Student: The target is an MPN domain-containing protein from Alphaproteobacteria, with this sequence: MFDNWRAVTDYARAELAGQMTEQARTLYLDGRNQLISEKIQEGTVDTAPLYPREVVRGALEAGASALILIHNHPSGDPTPASADISVTRVVVEAAKVFDISVHDHLIVGRGEVFSMRGRGLL

The starting minibinder is: DEEDFSKEAKKFIDKLIKILESDDDDADDEEAKYRKAFRELRKYYRSLKRKGASKKSLEIVLELFDFLFDAFENKESPKALIKLLKKFRAQ

Tutor: All structures here are computed, and every verdict on binding is a prediction drawn from them rather than a measurement.

Student: What does E31P + R42N do?

Tutor: The modelled interaction is about as strong as before. The binder's Glu31 only grazes the target's Val97, and proline drops that contact. Asn42 still meets the target's Leu60 but lacks arginine's contact and backbone hydrogen bond with Phe98. Those losses seem affordable, and the starting sequence remains the working design.

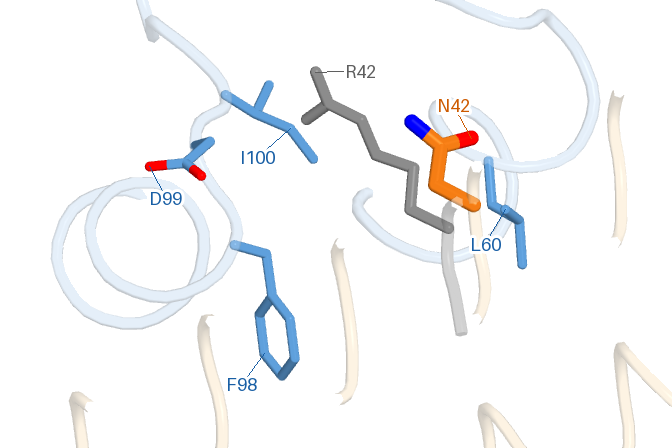
R42N near the target's Leu60, Phe98 and Asp99, with the old side chain gray, the new one orange and target residues blue. Throughout, dashed lines are the polar contacts of just the one model drawn; the text counts only contacts that most of the models share.

Student: And R42K + L62I?

Tutor: This weakens the modelled interaction. Lys42 trades the target's Leu60 and Phe98 for Val97, while Ile62 keeps Arg57 and Leu60 but loses Glu61. The binder also shifts, parting its Phe38 from the target's Phe98. These conservative substitutions apparently disturb the overall fit, and neither is kept.

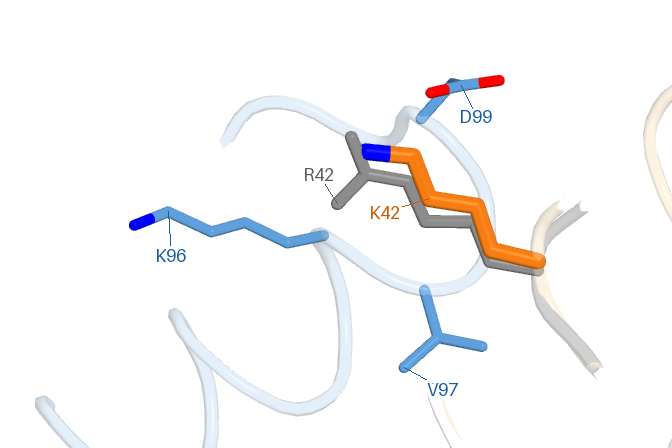
R42K near the target's Lys96, Val97 and Asp99, with the old binder overlaid on the new pose.

Student: What about F38A?

Tutor: The modelled interaction gets stronger. On the binder's second helix, alanine touches the target's Val97 and Phe98 just as phenylalanine does, and the binder's Arg42 gains a hydrogen bond to the target's backbone at Ala64. A methyl group seems sufficient here, and removing the ring may let the helix settle better. This becomes the working design.

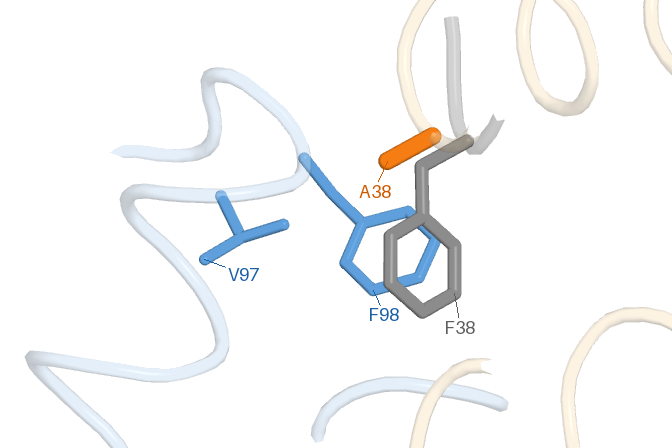
F38A beside the target's Val97 and Phe98.

Student: How does F65N + F72Y fare?

Tutor: It strengthens the modelled interaction, so both third-helix substitutions are carried forward. Asn65 gives up the target's Val56 and Arg57 but retains Leu60 and Phe98. Tyr72 adds Glu93 to its contacts with Ala94 and Val97, plausibly helped by its polar hydroxyl. Elsewhere, the binder's Phe69 reaches the target's Phe98, and Arg42 exchanges some backbone hydrogen bonds for a salt bridge with the target's Asp99. The credit belongs to the pair.

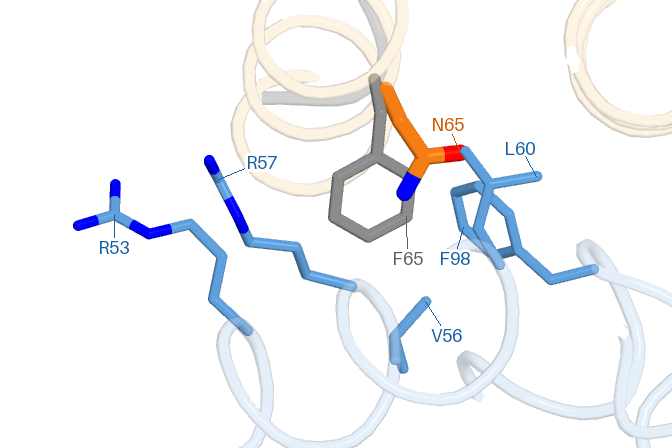
F65N among the target's Val56, Arg57, Leu60 and Phe98.

Student: What happens with A38L + F69I?

Tutor: The modelled interaction is far weaker, and the binder cannot be placed reliably. In the working design, Phe69 spans the target's Pro52, Arg53, Val56, Ala94 and Phe98. Isoleucine may cover that broad, largely nonpolar patch poorly, or Leu38 may crowd the target's Val97 and Phe98. The pair is dropped.

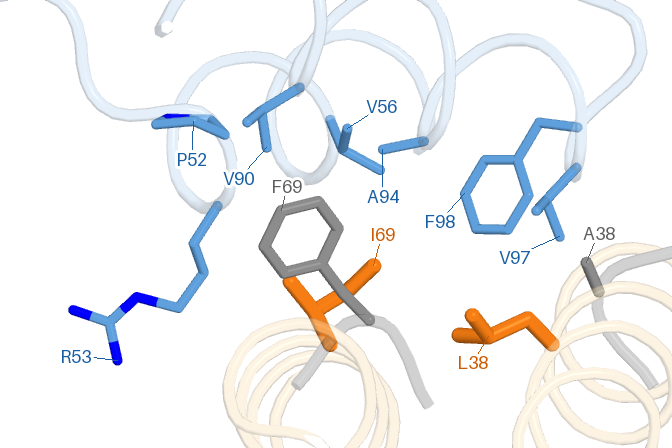
F69I and A38L with the target's Pro52, Arg53, Val56, Ala94, Val97 and Phe98.

Student: And D66Q + L68F?

Tutor: The modelled interaction weakens sharply. Neutral Gln66 hydrogen-bonds to the backbone of the target's Arg53 but cannot replace aspartate's salt bridge to Arg57. Phe68, though larger than leucine, loses touch with the target's Phe98, as does the binder's Phe69. Lost charge pairing and poorer packing could both contribute. Neither substitution stays.

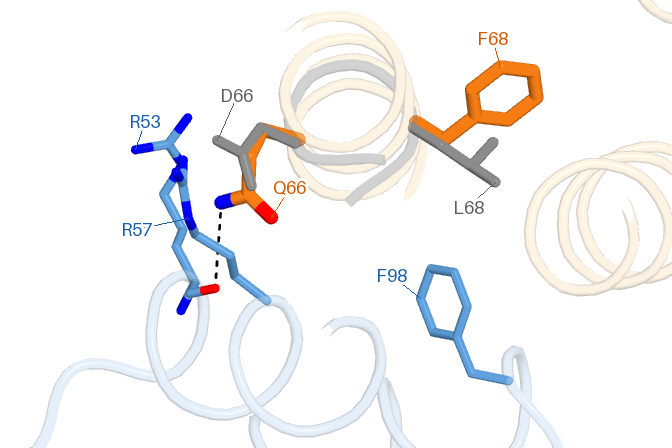
D66Q and L68F near the target's Arg53, Arg57 and Phe98.

Student: What does Y45N + D66E give?

Tutor: A weaker modelled interaction, so it is set aside. Tyr45 lies against the target's Leu60 and Glu61, whereas the smaller asparagine meets only Leu60, adding a hydrogen bond to its backbone. Glu66 forms salt bridges with both Arg53 and Arg57 of the target, but the binder's Arg42 loses Leu60 and its bond to the Phe98 backbone. The extra charge pairing apparently cannot offset the losses.

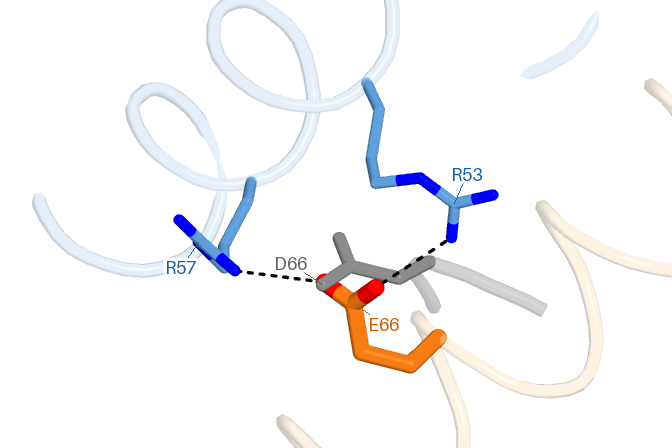
D66E beside the target's Arg53 and Arg57.

Student: How about Y45L + N65S?

Tutor: The modelled interaction becomes much weaker. Leu45 holds the target's Leu60 but not Glu61, and Ser65 holds Phe98 but not Leu60. The binder's Arg42 also loses its salt bridge to the target's Asp99. Shrinking both side chains may leave the surface around Leu60 too thinly covered, and the mutant is discarded.

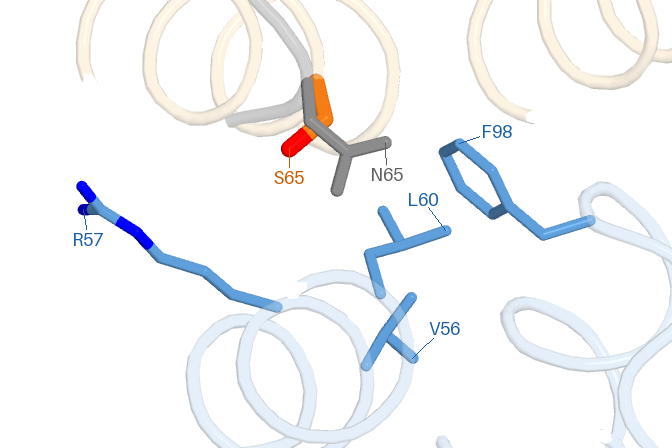
N65S near the target's Val56, Arg57, Leu60 and Phe98.

Student: And E59N + D66E?

Tutor: There is little change in the modelled interaction, so the working design stands. Asn59 forfeits glutamate's salt bridge to the target's Arg57, while Glu66 again pairs with Arg53 and Arg57. Since Glu66 is tolerated here, Y45N looks the likelier cause of the earlier decline, although the mutants differ at position 59 too.

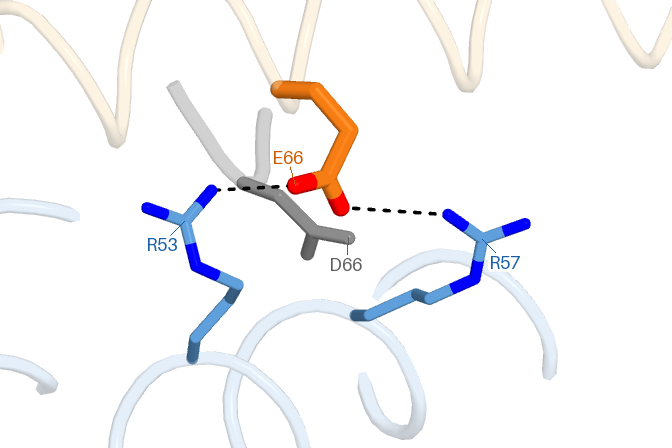
D66E with the target's Arg53 and Arg57.

Student: What does E59R do alone?

Tutor: The modelled interaction holds about steady. Reversing the charge removes the salt bridge to the target's Arg57, and Arg59 finds no lasting partner. That bridge seems dispensable, perhaps because the binder's Asp66 also pairs with Arg57. With nothing gained, Glu59 stays.

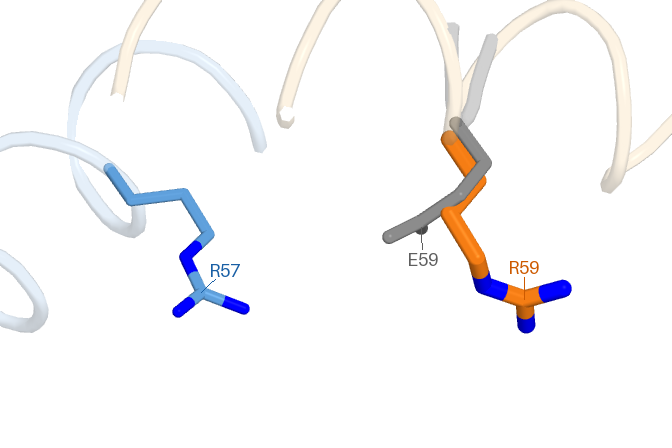
E59R near the target's Arg57.

Student: What about L68V + D70E?

Tutor: The modelled interaction is much the same. Val68 still touches the target's Phe98, and Glu70 preserves the salt bridge to Arg53 while also resting against it. Each keeps the chemistry of its predecessor, which probably explains the tolerance. Neither is adopted.

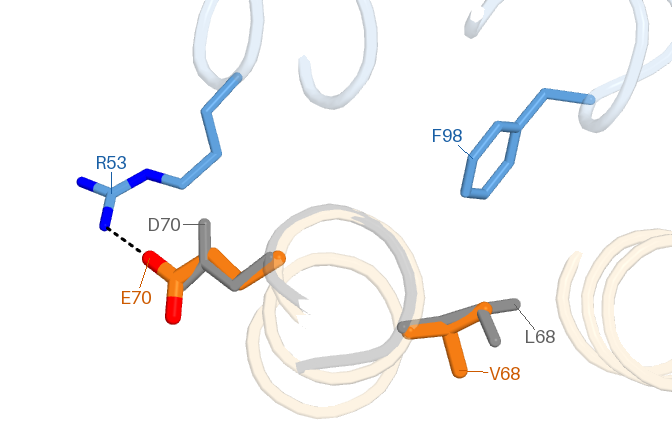
D70E and L68V beside the target's Arg53 and Phe98.

Student: And E63D?

Tutor: It leaves the modelled interaction essentially unchanged. Glu63 has no stable target contact, while Asp63 forms a salt bridge with the target's Arg57. However, the binder's Arg42 loses its bridge to Asp99, so gains and losses may cancel. The working design keeps Glu63.

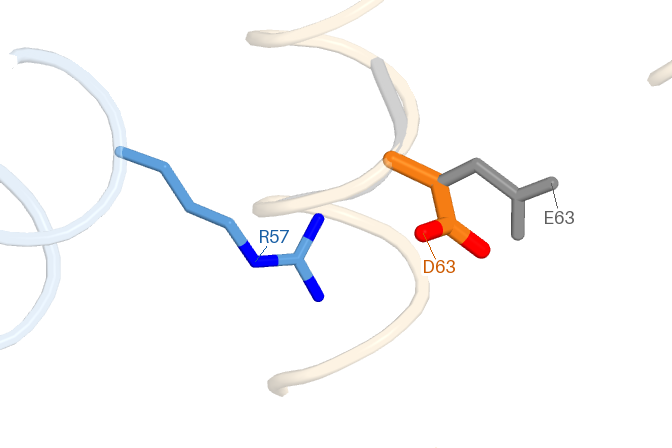
E63D near the target's Arg57.

Student: How does E59R + Y72L come out?

Tutor: About level in modelled strength, and it is not taken up. Arg59 again lacks the bridge to the target's Arg57. Leu72 leaves the target's Glu93 and Ala94, keeps Val97 and picks up Phe98. As E59R alone is neutral, position 72 seems able to use either an aromatic or an aliphatic side chain.

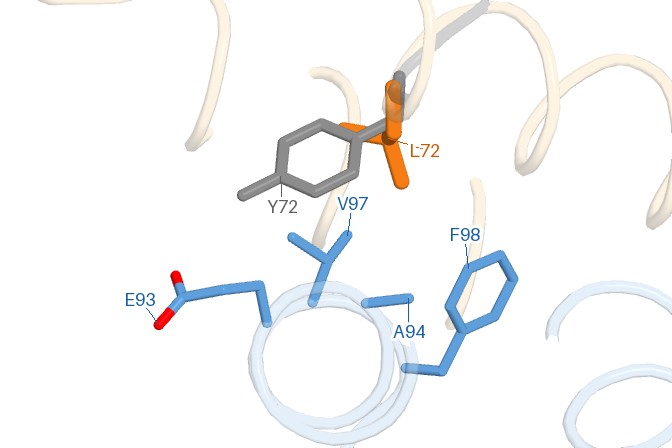
Y72L among the target's Glu93, Ala94, Val97 and Phe98.

Student: What follows from R35Y + E73P?

Tutor: A far weaker modelled interaction, so both are dropped. Tyr35 keeps arginine's contact with the target's Val97 and adds Lys96, but Pro73 loses glutamate's contact with Val90. Proline cannot donate a backbone hydrogen bond and may distort the third helix, which would fit the binder's Phe69 leaving the target's Phe98. A cost from Tyr35 cannot be excluded.

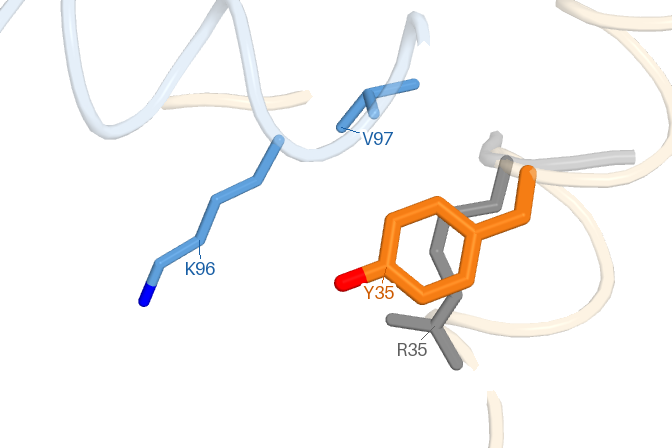
R35Y beside the target's Lys96 and Val97.

Student: And K49S + E59G?

Tutor: The modelled interaction gets weaker, and the pair is not kept. Ser49 lacks lysine's hydrogen bond to the backbone of the target's Glu61, presumably being too short. Gly59 loses the bridge to Arg57, but that loss is tolerated in other mutants. The missing lysine bond or glycine's tendency to loosen a helix is a likelier explanation.

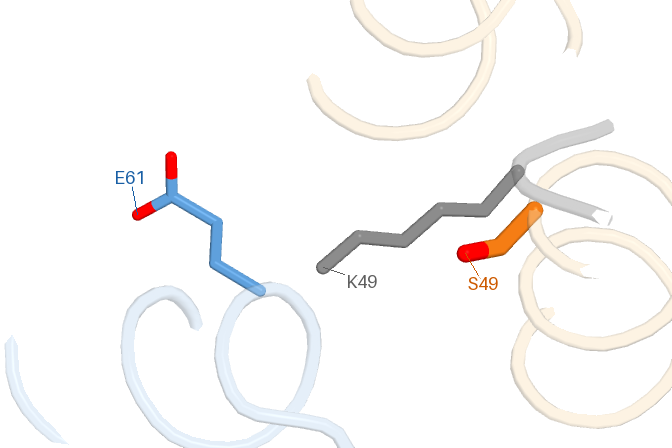
K49S near the target's Glu61.

Student: What does E31I do?

Tutor: It makes no real difference to the modelled interaction. Glu31 touches the target's Val97 in the working design, and isoleucine only brushes it. This position seems too peripheral for a nonpolar side chain to help, so glutamate remains.

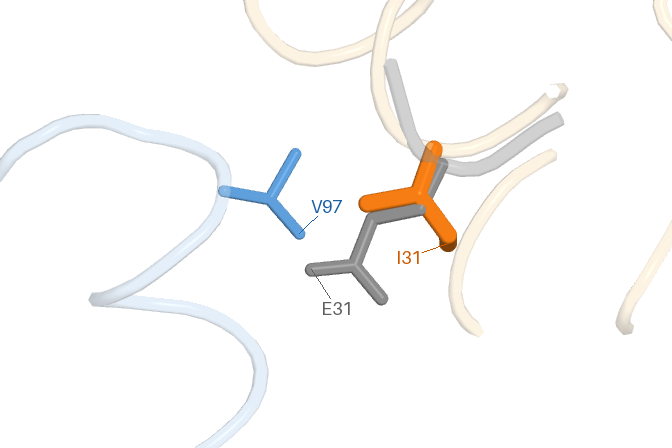
E31I near the target's Val97.

Student: How about E59G + D66W?

Tutor: The modelled interaction weakens drastically, with no trustworthy placement of the binder. Both substitutions remove acids that pair with the target's Arg57, and bulky tryptophan may not fit beside Arg53. This agrees with position 66 preferring a negative charge, though Gly59 could share the blame. The working design is unchanged.

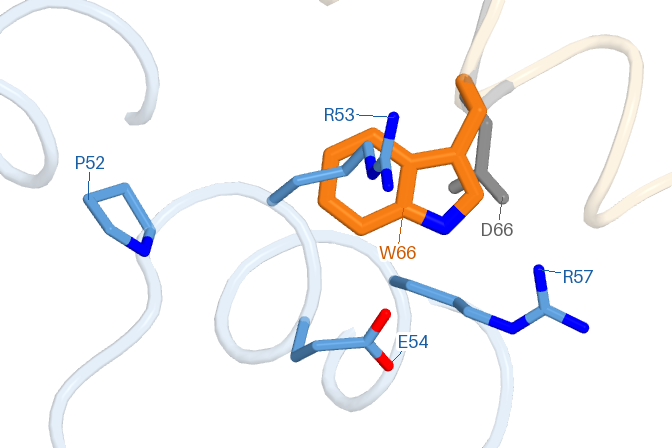
D66W near the target's Arg53, Glu54 and Arg57, with the mutant overlaid on the working design's pose.

Student: And L62A + E73V?

Tutor: The modelled interaction grows stronger, and this becomes the working design. Ala62 keeps the target's Arg57 while releasing Leu60 and Glu61. Val73 retains contact with the target's Val90 and removes a negative charge close to Glu93. The binder's Tyr34 and Leu41 now meet the target's Val97 and Leu60, respectively. Less repulsion and a closer fit are both plausible, but their contributions cannot be separated.

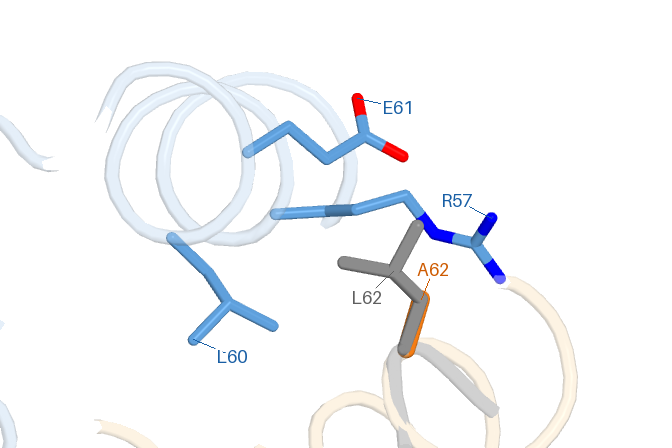
L62A beside the target's Arg57, Leu60 and Glu61.

Student: What about Y45K + A62E?

Tutor: The modelled interaction is much weaker, and no dependable complex emerges, so neither is kept. Lys45 removes the ring that rests against the target's Leu60 and Glu61. Glu62 replaces a small contact with Arg57 and might put a negative charge too near Glu61. Either could be responsible.

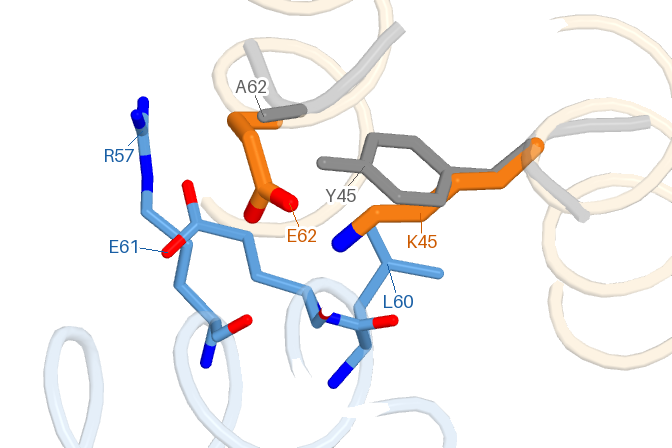
A62E and Y45K near the target's Arg57, Leu60 and Glu61, with the mutant overlaid on the working design's pose.

Student: Which design is best overall?

Tutor: The one carrying F38A + L62A + F65N + F72Y + E73V, whose modelled interaction is far stronger than at the start, with a confidently predicted interface: DEEDFSKEAKKFIDKLIKILESDDDDADDEEAKYRKAARELRKYYRSLKRKGASKKSLEIVAELNDFLFDAYVNKESPKALIKLLKKFRAQ

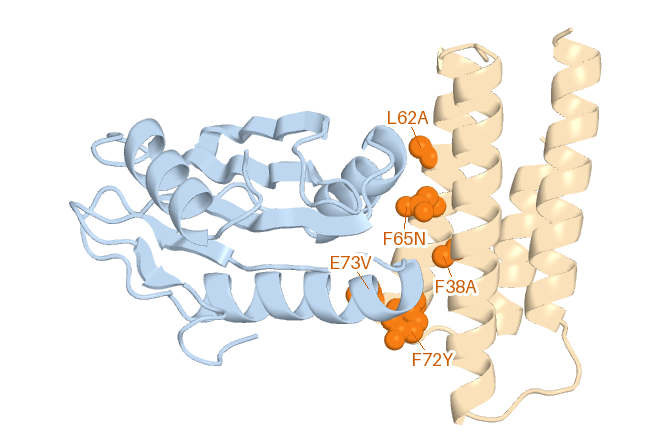
The whole final complex, with the target pale blue, the binder pale orange and side chains that differ from the start as orange spheres.

Student: So what does this target want from a binder?

Tutor: The predictions favor covering its nonpolar patch around Val56, Leu60, Ala94, Val97 and Phe98 with a mix of large and small side chains. On the binder, that means aromatic Phe69 and Tyr45, small Ala38 and Ala62, and asparagine at 65. Leucine or valine serves at 68, tyrosine or leucine at 72, and valine at 73 suits the target's Val90. Of the retained substitutions, only F38A is shown to help on its own.

Around that patch, the predictions favor aspartate or glutamate at binder positions 66 and 70, facing the target's Arg53 and Arg57. The binder's Lys49 reaches the backbone of the target's Glu61, and Arg42 reaches Phe98 and Asp99, although asparagine is tolerated at 42. Positions 31, 59 and 63 offer little predicted gain.

The changes to avoid, all inferred from paired substitutions, are losing the ring at 45 or 69, removing the charge at 66, shortening Lys49, and placing proline at 73 or glycine at 59 in the third helix.